Engineer: The target is a bacterial DUF218 domain-containing protein.

Target sequence: MSNGTRFGFWYCLRSVITAGSLFVAANYAISMATVYQFSHPQLLSEADAAIVLGAAAWDKRPSPVFRERINHAINLYRAGKVKKILFTGGSPRSGFMTEAAVGRRYAIRNGVDASDIIYENHSRDTWQNLVNAQALAEDNDINTFIIVSDPYHLARACIMARDLGLDVQVSPTPTTRYTATQSKLRFLAQESYTLMVYQWVKHLAHFPQLIQSFRSKFSSFS

Starting minibinder: SEEEKEEQFFEILKKFSKAFKKVFEKYVEKRGGKVSFNEKLFFFLLFIFLAYLLLRLHFFLTQN

The two are predicted to dock like this:
Amino acid sequence: MSNGTRFGFWYCLRSVITAGSLFVAANYAISMATVYQFSHPQLLSEADAAIVLGAAAWDKRPSPVFRERINHAINLYRAGKVKKILFTGGSPRSGFMTEAAVGRRYAIRNGVDASDIIYENHSRDTWQNLVNAQALAEDNDINTFIIVSDPYHLARACIMARDLGLDVQVSPTPTTRYTATQSKLRFLAQESYTLMVYQWVKHLAHFPQLIQSFRSKFSSFS
Amino acid sequence: SEEEKEEQFFEILKKFSKAFKKVFEKYVEKRGGKVSFNEKLFFFLLFIFLAYLLLRLHFFLTQN
Repeated sequence: MSNGTRFGFWYCLRSVITAGSLFVAANYAISMATVYQFSHPQLLSEADAAIVLGAAAWDKRPSPVFRERINHAINLYRAGKVKKILFTGGSPRSGFMTEAAVGRRYAIRNGVDASDIIYENHSRDTWQNLVNAQALAEDNDINTFIIVSDPYHLARACIMARDLGLDVQVSPTPTTRYTATQSKLRFLAQESYTLMVYQWVKHLAHFPQLIQSFRSKFSSFS
Repeated sequence: SEEEKEEQFFEILKKFSKAFKKVFEKYVEKRGGKVSFNEKLFFFLLFIFLAYLLLRLHFFLTQN
């Protein structure tokens, strides 16, 4: 009576794998669309500080990628879009100058007033950069920010900053060194993956609080 | 704000939940009221997956 329409073990397993693959693919596509959406230049309102996200430093000198990020922050400062520049990032190896110190040195050599530079030397990743930037901002009465980075990094940086409660705009480096089609696609793919994982971890970690919030709102409607 | 986006999503989720419940009830009716545990689990997992995709899509569309 019911045997011809029941799932066998292998059909159930295949269906679960197919549904899971589609779920991952859809999440990855949404993340990629997000990364791409944030990568375009936006009209900027003035902000208190630019946050320059770190990239490789070559002991006392910024890498070409990092240099172009610093140059863009300097241009925003000279144009009056920000009052201060905030550098974050520790040393890539023991004995090397920190990313923040390298960025500060370069900005001073290029005419930024040392009193307009704030920095910290401990961060090892984007999240730590933003946490430590928030702490520096509180100490210096800085409330609004423009995040400066390469185009495809901005989505992850912006979303993390907003999750921390920062009031941010984003500005892609116009002279980014990621110009070849293949390097752009690799960067886009890597940032899309990293953003997808960040969102999964975030939503899983906050799942109990999310359920509690929805139960509270449902109760108030009843 | 993040709070406003969360409230908007909550309303969307309510509407989706009602629609999803109707789809499940129609499936149960077509099965003569006899739905296995595996079928219930499948619909529950499907609901969770679709609700999460809806969350992701909502925040994507409101990031501007």

Analyst: All structures and binding effects here are predicted, not measured.

Engineer: Binder Arg56, on helix 2, hydrogen-bonds to the target's Asn27 and Ser31 and lies against Ile30 and Gln199. Does R56K help or hurt?

Analyst: It hurts predicted binding, so the starting design remains the baseline. The variant cannot be placed reliably on the target. Lysine keeps the positive charge, which suggests that arginine's reach and branched hydrogen-bonding group matter.

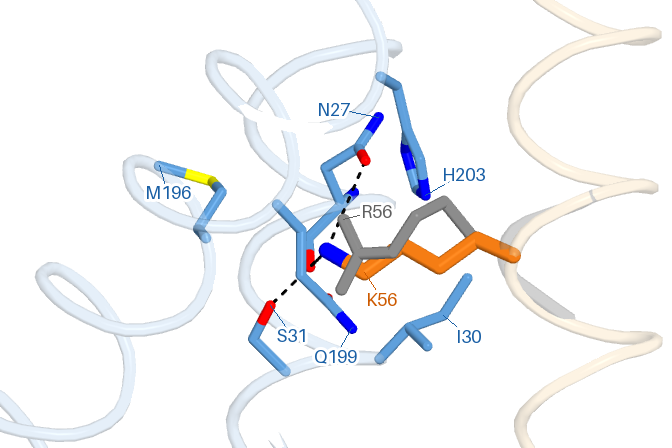
R56K near target Asn27, Ile30, Ser31 and Gln199, with the old side chain gray, the new one orange and target residues blue. These views use one predicted model apiece and draw its polar contacts as dashes; the discussion ignores those that don't recur across predictions.

Engineer: On binder helix 1, Phe10 touches target Phe214, Lys217, Phe218 and Phe221. Is F10Y predicted to give the target a stronger partner?

Analyst: No, a roughly equivalent one by prediction, so the baseline stays. Tyrosine hydrogen-bonds to target Ser213 and still meets Phe214 and Lys217, but loses Phe218 and Phe221. The gain and losses may cancel.

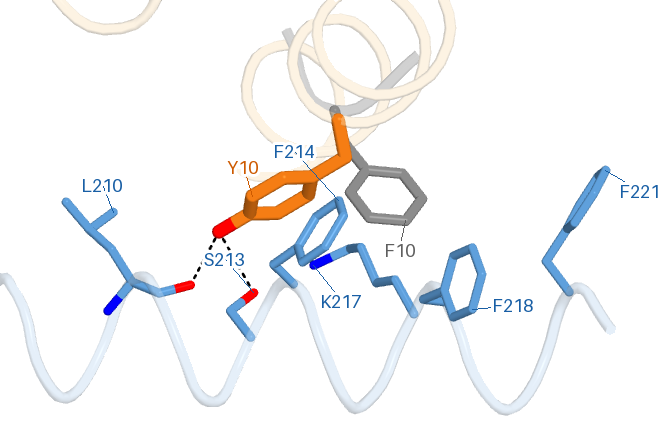
F10Y beside target Ser213, Phe214, Lys217, Phe218 and Phe221.

Engineer: Is F10L, replacing that same phenylalanine, worth synthesizing if my goal is higher predicted affinity?

Analyst: Likely yes. Predicted binding improves, and F10L enters the baseline. Leucine contacts target Leu210, Ser213, Phe214, Lys217 and Phe218. Binder Glu6 also picks up target Leu210, and binder Leu57 reaches target Ile30. A smaller, branched hydrophobic group may settle here more easily than either aromatic ring.

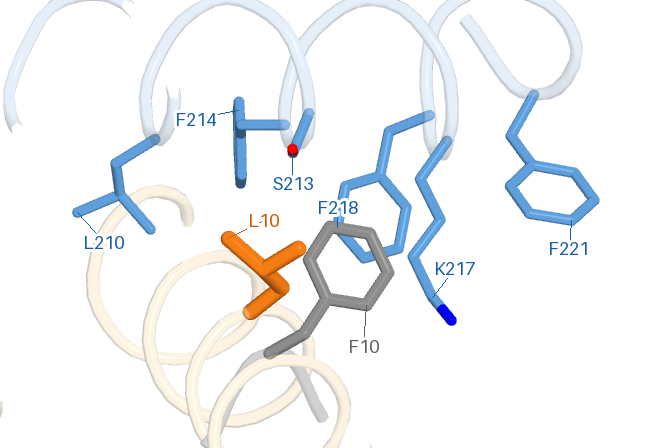
F10L among target Leu210, Ser213, Phe214, Lys217 and Phe218.

Engineer: Binder Leu55, on helix 2, rests against target His203. Should I expect L55N to leave binding intact, or change it?

Analyst: Expect a large change for the worse, so Leu55 stays. No dependable bound structure emerges, but polar asparagine probably makes a poor substitute for leucine's nonpolar surface against the histidine ring, and it is less suited to a helix.

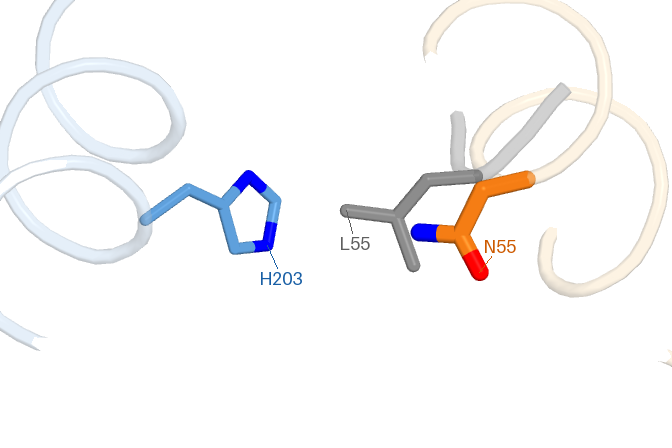
L55N next to target His203.

Engineer: Glu6, on binder helix 1, touches target Leu210 in the baseline. Does E6K help or hurt?

Analyst: It hurts in the prediction, and Glu6 is kept. The variant's placement is uncertain, and the leucine contact alone doesn't explain a preference for negative charge.

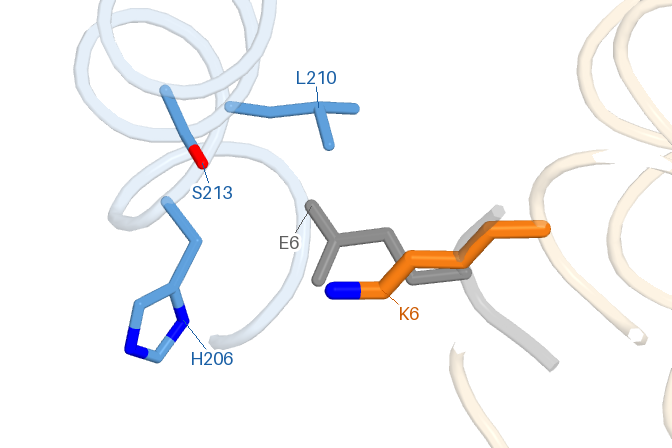
E6K near target His206, Leu210 and Ser213.

Engineer: R56L replaces the binder arginine that bonds to target Asn27 and Ser31. Is it expected to make a stronger partner than the baseline?

Analyst: No, a far weaker one is predicted, so it is set aside. Its contacts are unresolved. Leucine might suit target Ile30, but its side chain cannot supply those hydrogen bonds, which probably accounts for much of the loss.

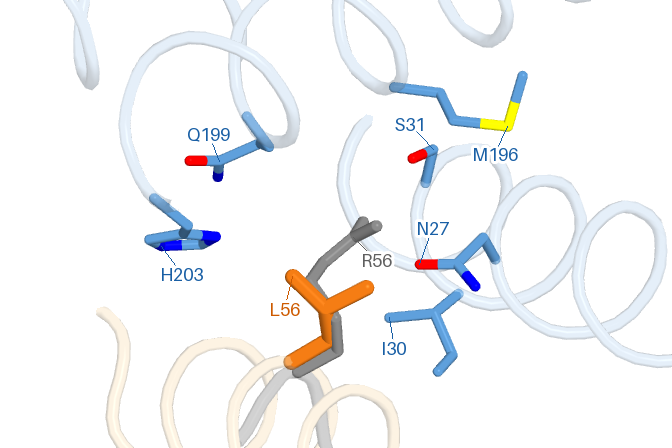
R56L laid onto the earlier design's pose, with target Asn27, Ile30, Ser31 and Gln199.

Engineer: Binder Leu53, on helix 2, sits against target Phe23 and Ala26. Is the L53Q variant worth making?

Analyst: No, it is predicted to bind far worse, and Leu53 remains. There is no trustworthy model of this complex. The likely cost is bringing glutamine's amide out of water onto nonpolar side chains that offer it no hydrogen bonds.

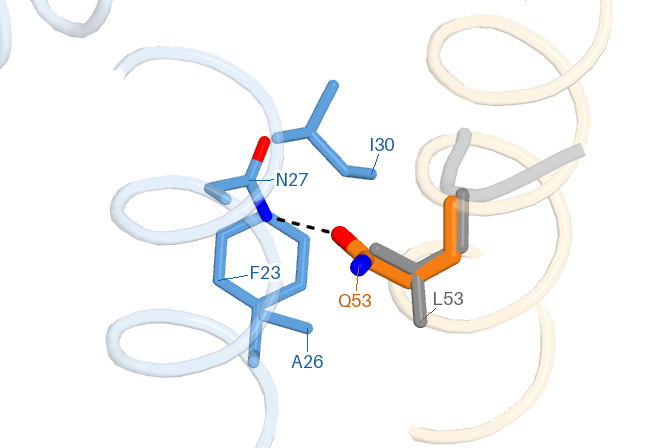
L53Q with target Phe23, Ala26, Asn27 and Ile30.

Engineer: Neighboring binder Tyr52 contacts target Phe23, Asn27 and Trp200, and both touches and hydrogen-bonds to His203. Would Y52D leave modelled binding intact?

Analyst: No, computed binding becomes much worse, so the baseline keeps Tyr52. How the variant would sit is unclear. Aspartate is probably too short to span those residues, and it would put a charge where a broad ring met aromatic neighbors.

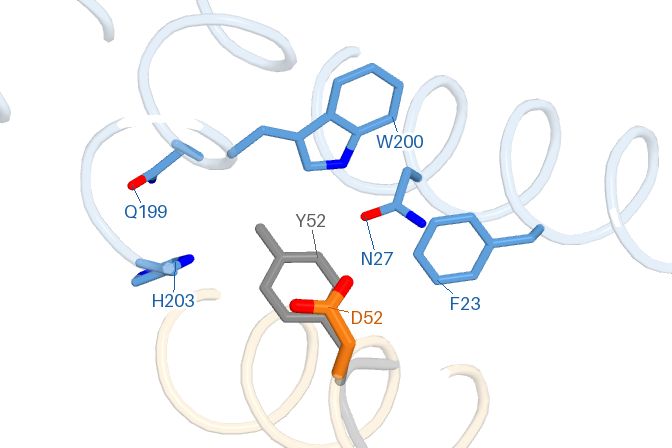
Y52D overlaid on the earlier design's pose, with target Phe23, Asn27, Trp200 and His203.

Engineer: Back at binder Arg56, with its bonds to target Asn27 and Ser31, does R56V help or hurt?

Analyst: It hurts predicted binding badly and is dropped. No clear binding geometry comes out. Valine lacks arginine's length and polar tip, so it presumably forfeits those bonds, and its branching near the backbone may also strain the helix.

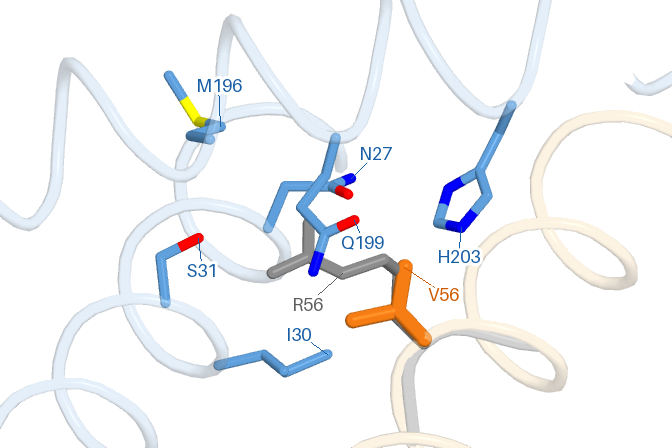
R56V superimposed on the earlier design's pose, near target Asn27, Ile30, Ser31 and Gln199.

Engineer: Asn38, on binder helix 2, makes no lasting contact with the target. Is N38Y predicted to give the target a stronger partner?

Analyst: Yes, a far stronger one by prediction, and N38Y joins F10L in the baseline. Tyrosine lies against target Gly8, Phe9 and Cys12. Binder Phe42 gains target Ser15, and binder Phe49 gains target Gly20. Meanwhile, binder Glu6, Leu10 and Leu13 lose target Leu210, Ser213 and Phe214, respectively. The ring seems to anchor this end of helix 2 on a previously unused surface, outweighing those losses.

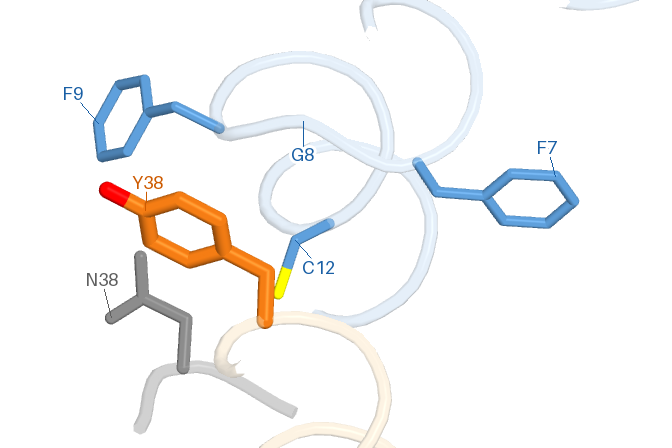
N38Y beside target Phe7, Gly8, Phe9 and Cys12.

Engineer: Arg31, on binder helix 1, only grazes target Ser2. Going by predicted affinity, is R31W worth synthesizing?

Analyst: No, its predicted binding is weaker, so Arg31 stays. Tryptophan meets target Arg6 and binder Leu13 regains target Phe214, but binder Phe60 loses target Gln37. That exchange doesn't clearly explain the decline.

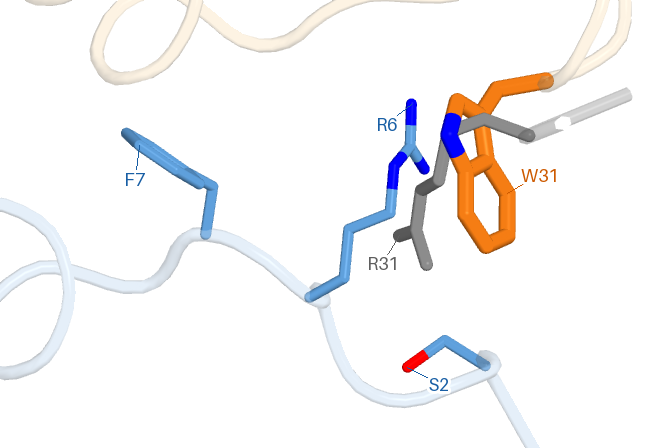
R31W near target Ser2, Arg6 and Phe7.

Engineer: R56G removes the binder side chain that reaches target Asn27, Ile30, Ser31 and Gln199. Should I expect binding to hold or change?

Analyst: Expect it to change greatly for the worse; the baseline stands. The bound arrangement is uncertain. As with the other replacements here, losing arginine's hydrogen-bonding group is a plausible cause, and glycine's flexibility may loosen the helix too.

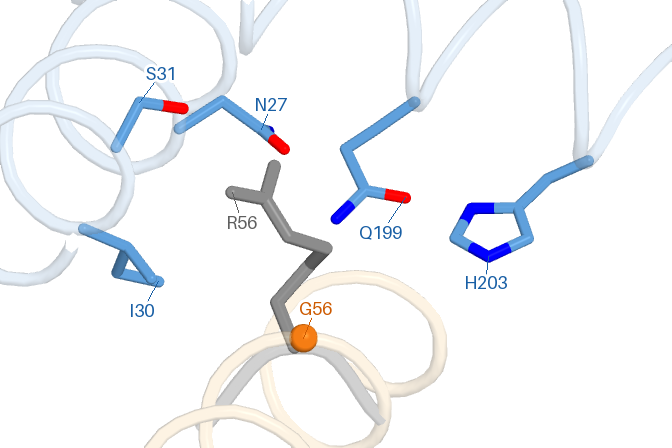
R56G laid onto the earlier design's pose, with target Asn27, Ile30, Ser31 and Gln199.

Engineer: Binder Phe49, on helix 2, covers target Ala19, Gly20 and Phe23. Does F49Y help or hurt?

Analyst: It hurts modelled binding, so Phe49 is retained. Tyrosine touches the same residues. Binder Glu6 and Leu10 even recover target Leu210 and Ser213, and binder Glu11 forms a salt bridge with target Lys217. The contacts therefore don't account for the result, though burying a hydroxyl on this nonpolar patch may be costly.

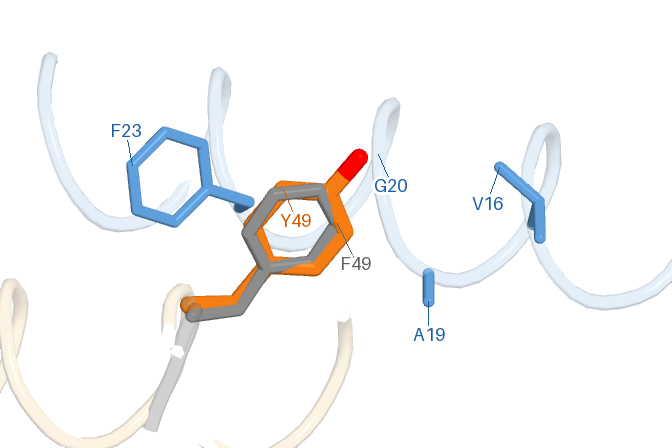
F49Y against target Val16, Ala19, Gly20 and Phe23.

Engineer: Asn64, in the loop at the binder's C-terminus, just brushes target Gln37. Is N64H expected to make a stronger partner?

Analyst: No, it is predicted to be about equivalent and isn't carried forward. Histidine finds no consistent target contact, although binder Leu13 regains target Phe214. This terminal position probably contributes little with either side chain.

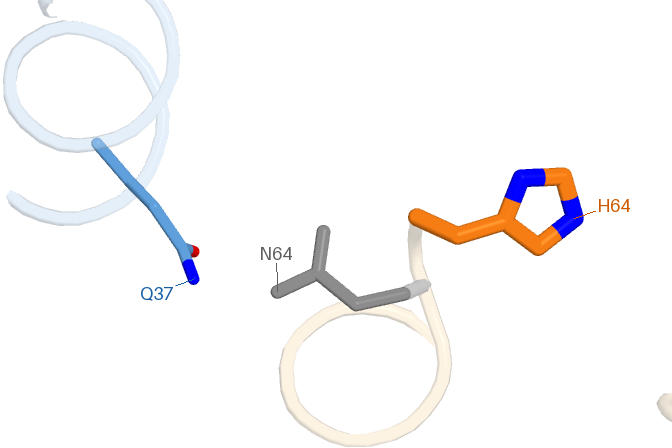
N64H near target Gln37.

Engineer: Binder Phe59, on helix 2, has no persistent contact with the target. Is F59E worth synthesizing, judging by its computed affinity?

Analyst: Yes, likely worth it. Predicted binding improves, and F59E is added to the baseline. Glutamate hydrogen-bonds to target His203, which binder Tyr52 and Leu55 also engage. The benefit plausibly comes from exchanging a ring that offered the target little for a hydrogen-bond acceptor within the histidine's reach.

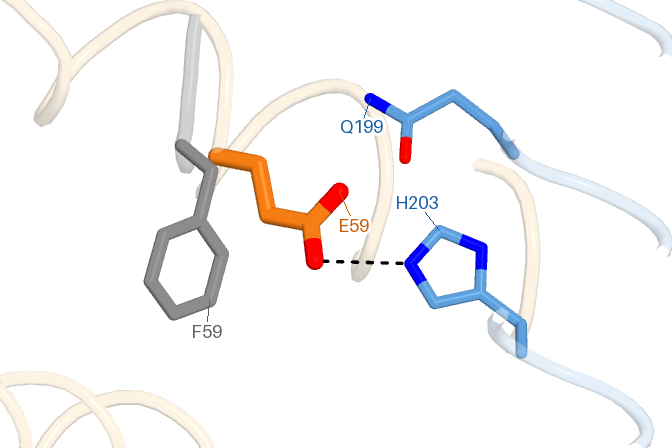
F59E beside target Gln199 and His203.

Engineer: Which design ranks best overall?

Analyst: F10L+N38Y+F59E, which is predicted to bind far better than the start and has a confidently modelled interface.

Its sequence: SEEEKEEQFLEILKKFSKAFKKVFEKYVEKRGGKVSFYEKLFFFLLFIFLAYLLLRLHEFLTQN

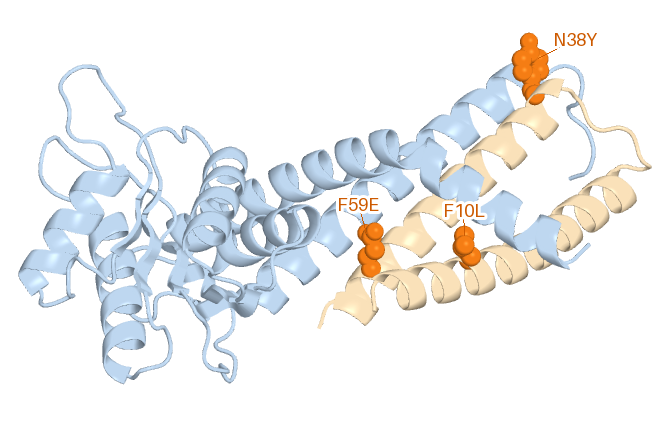
The whole final complex, with the target pale blue, the binder pale orange and the side chains of F10L+N38Y+F59E as orange spheres.

Engineer: What does this target want from a binder?

Analyst: The predictions favor a long, mostly hydrophobic face on helix 2. Binder Tyr38 supplies a ring for target Phe9 and Cys12, while binder Phe49 and Leu53 provide nonpolar cover around target Phe23. Binder Phe42, Leu45, Phe60 and Gln63 also line the interface, though no variant tests them.

Within that face, they favor well-placed polar groups: binder Arg56 for target Asn27 and Ser31, and binder Tyr52 and Glu59 for target His203, with the binder's nonpolar Leu55 alongside. On helix 1, they prefer leucine over phenylalanine or tyrosine at position 10, facing target Phe214, and glutamate over lysine at position 6.

They disfavor replacing binder Arg56, even with lysine, trading Tyr52 for aspartate, putting amides in place of Leu53 or Leu55, adding a hydroxyl to Phe49, and placing tryptophan at position 31.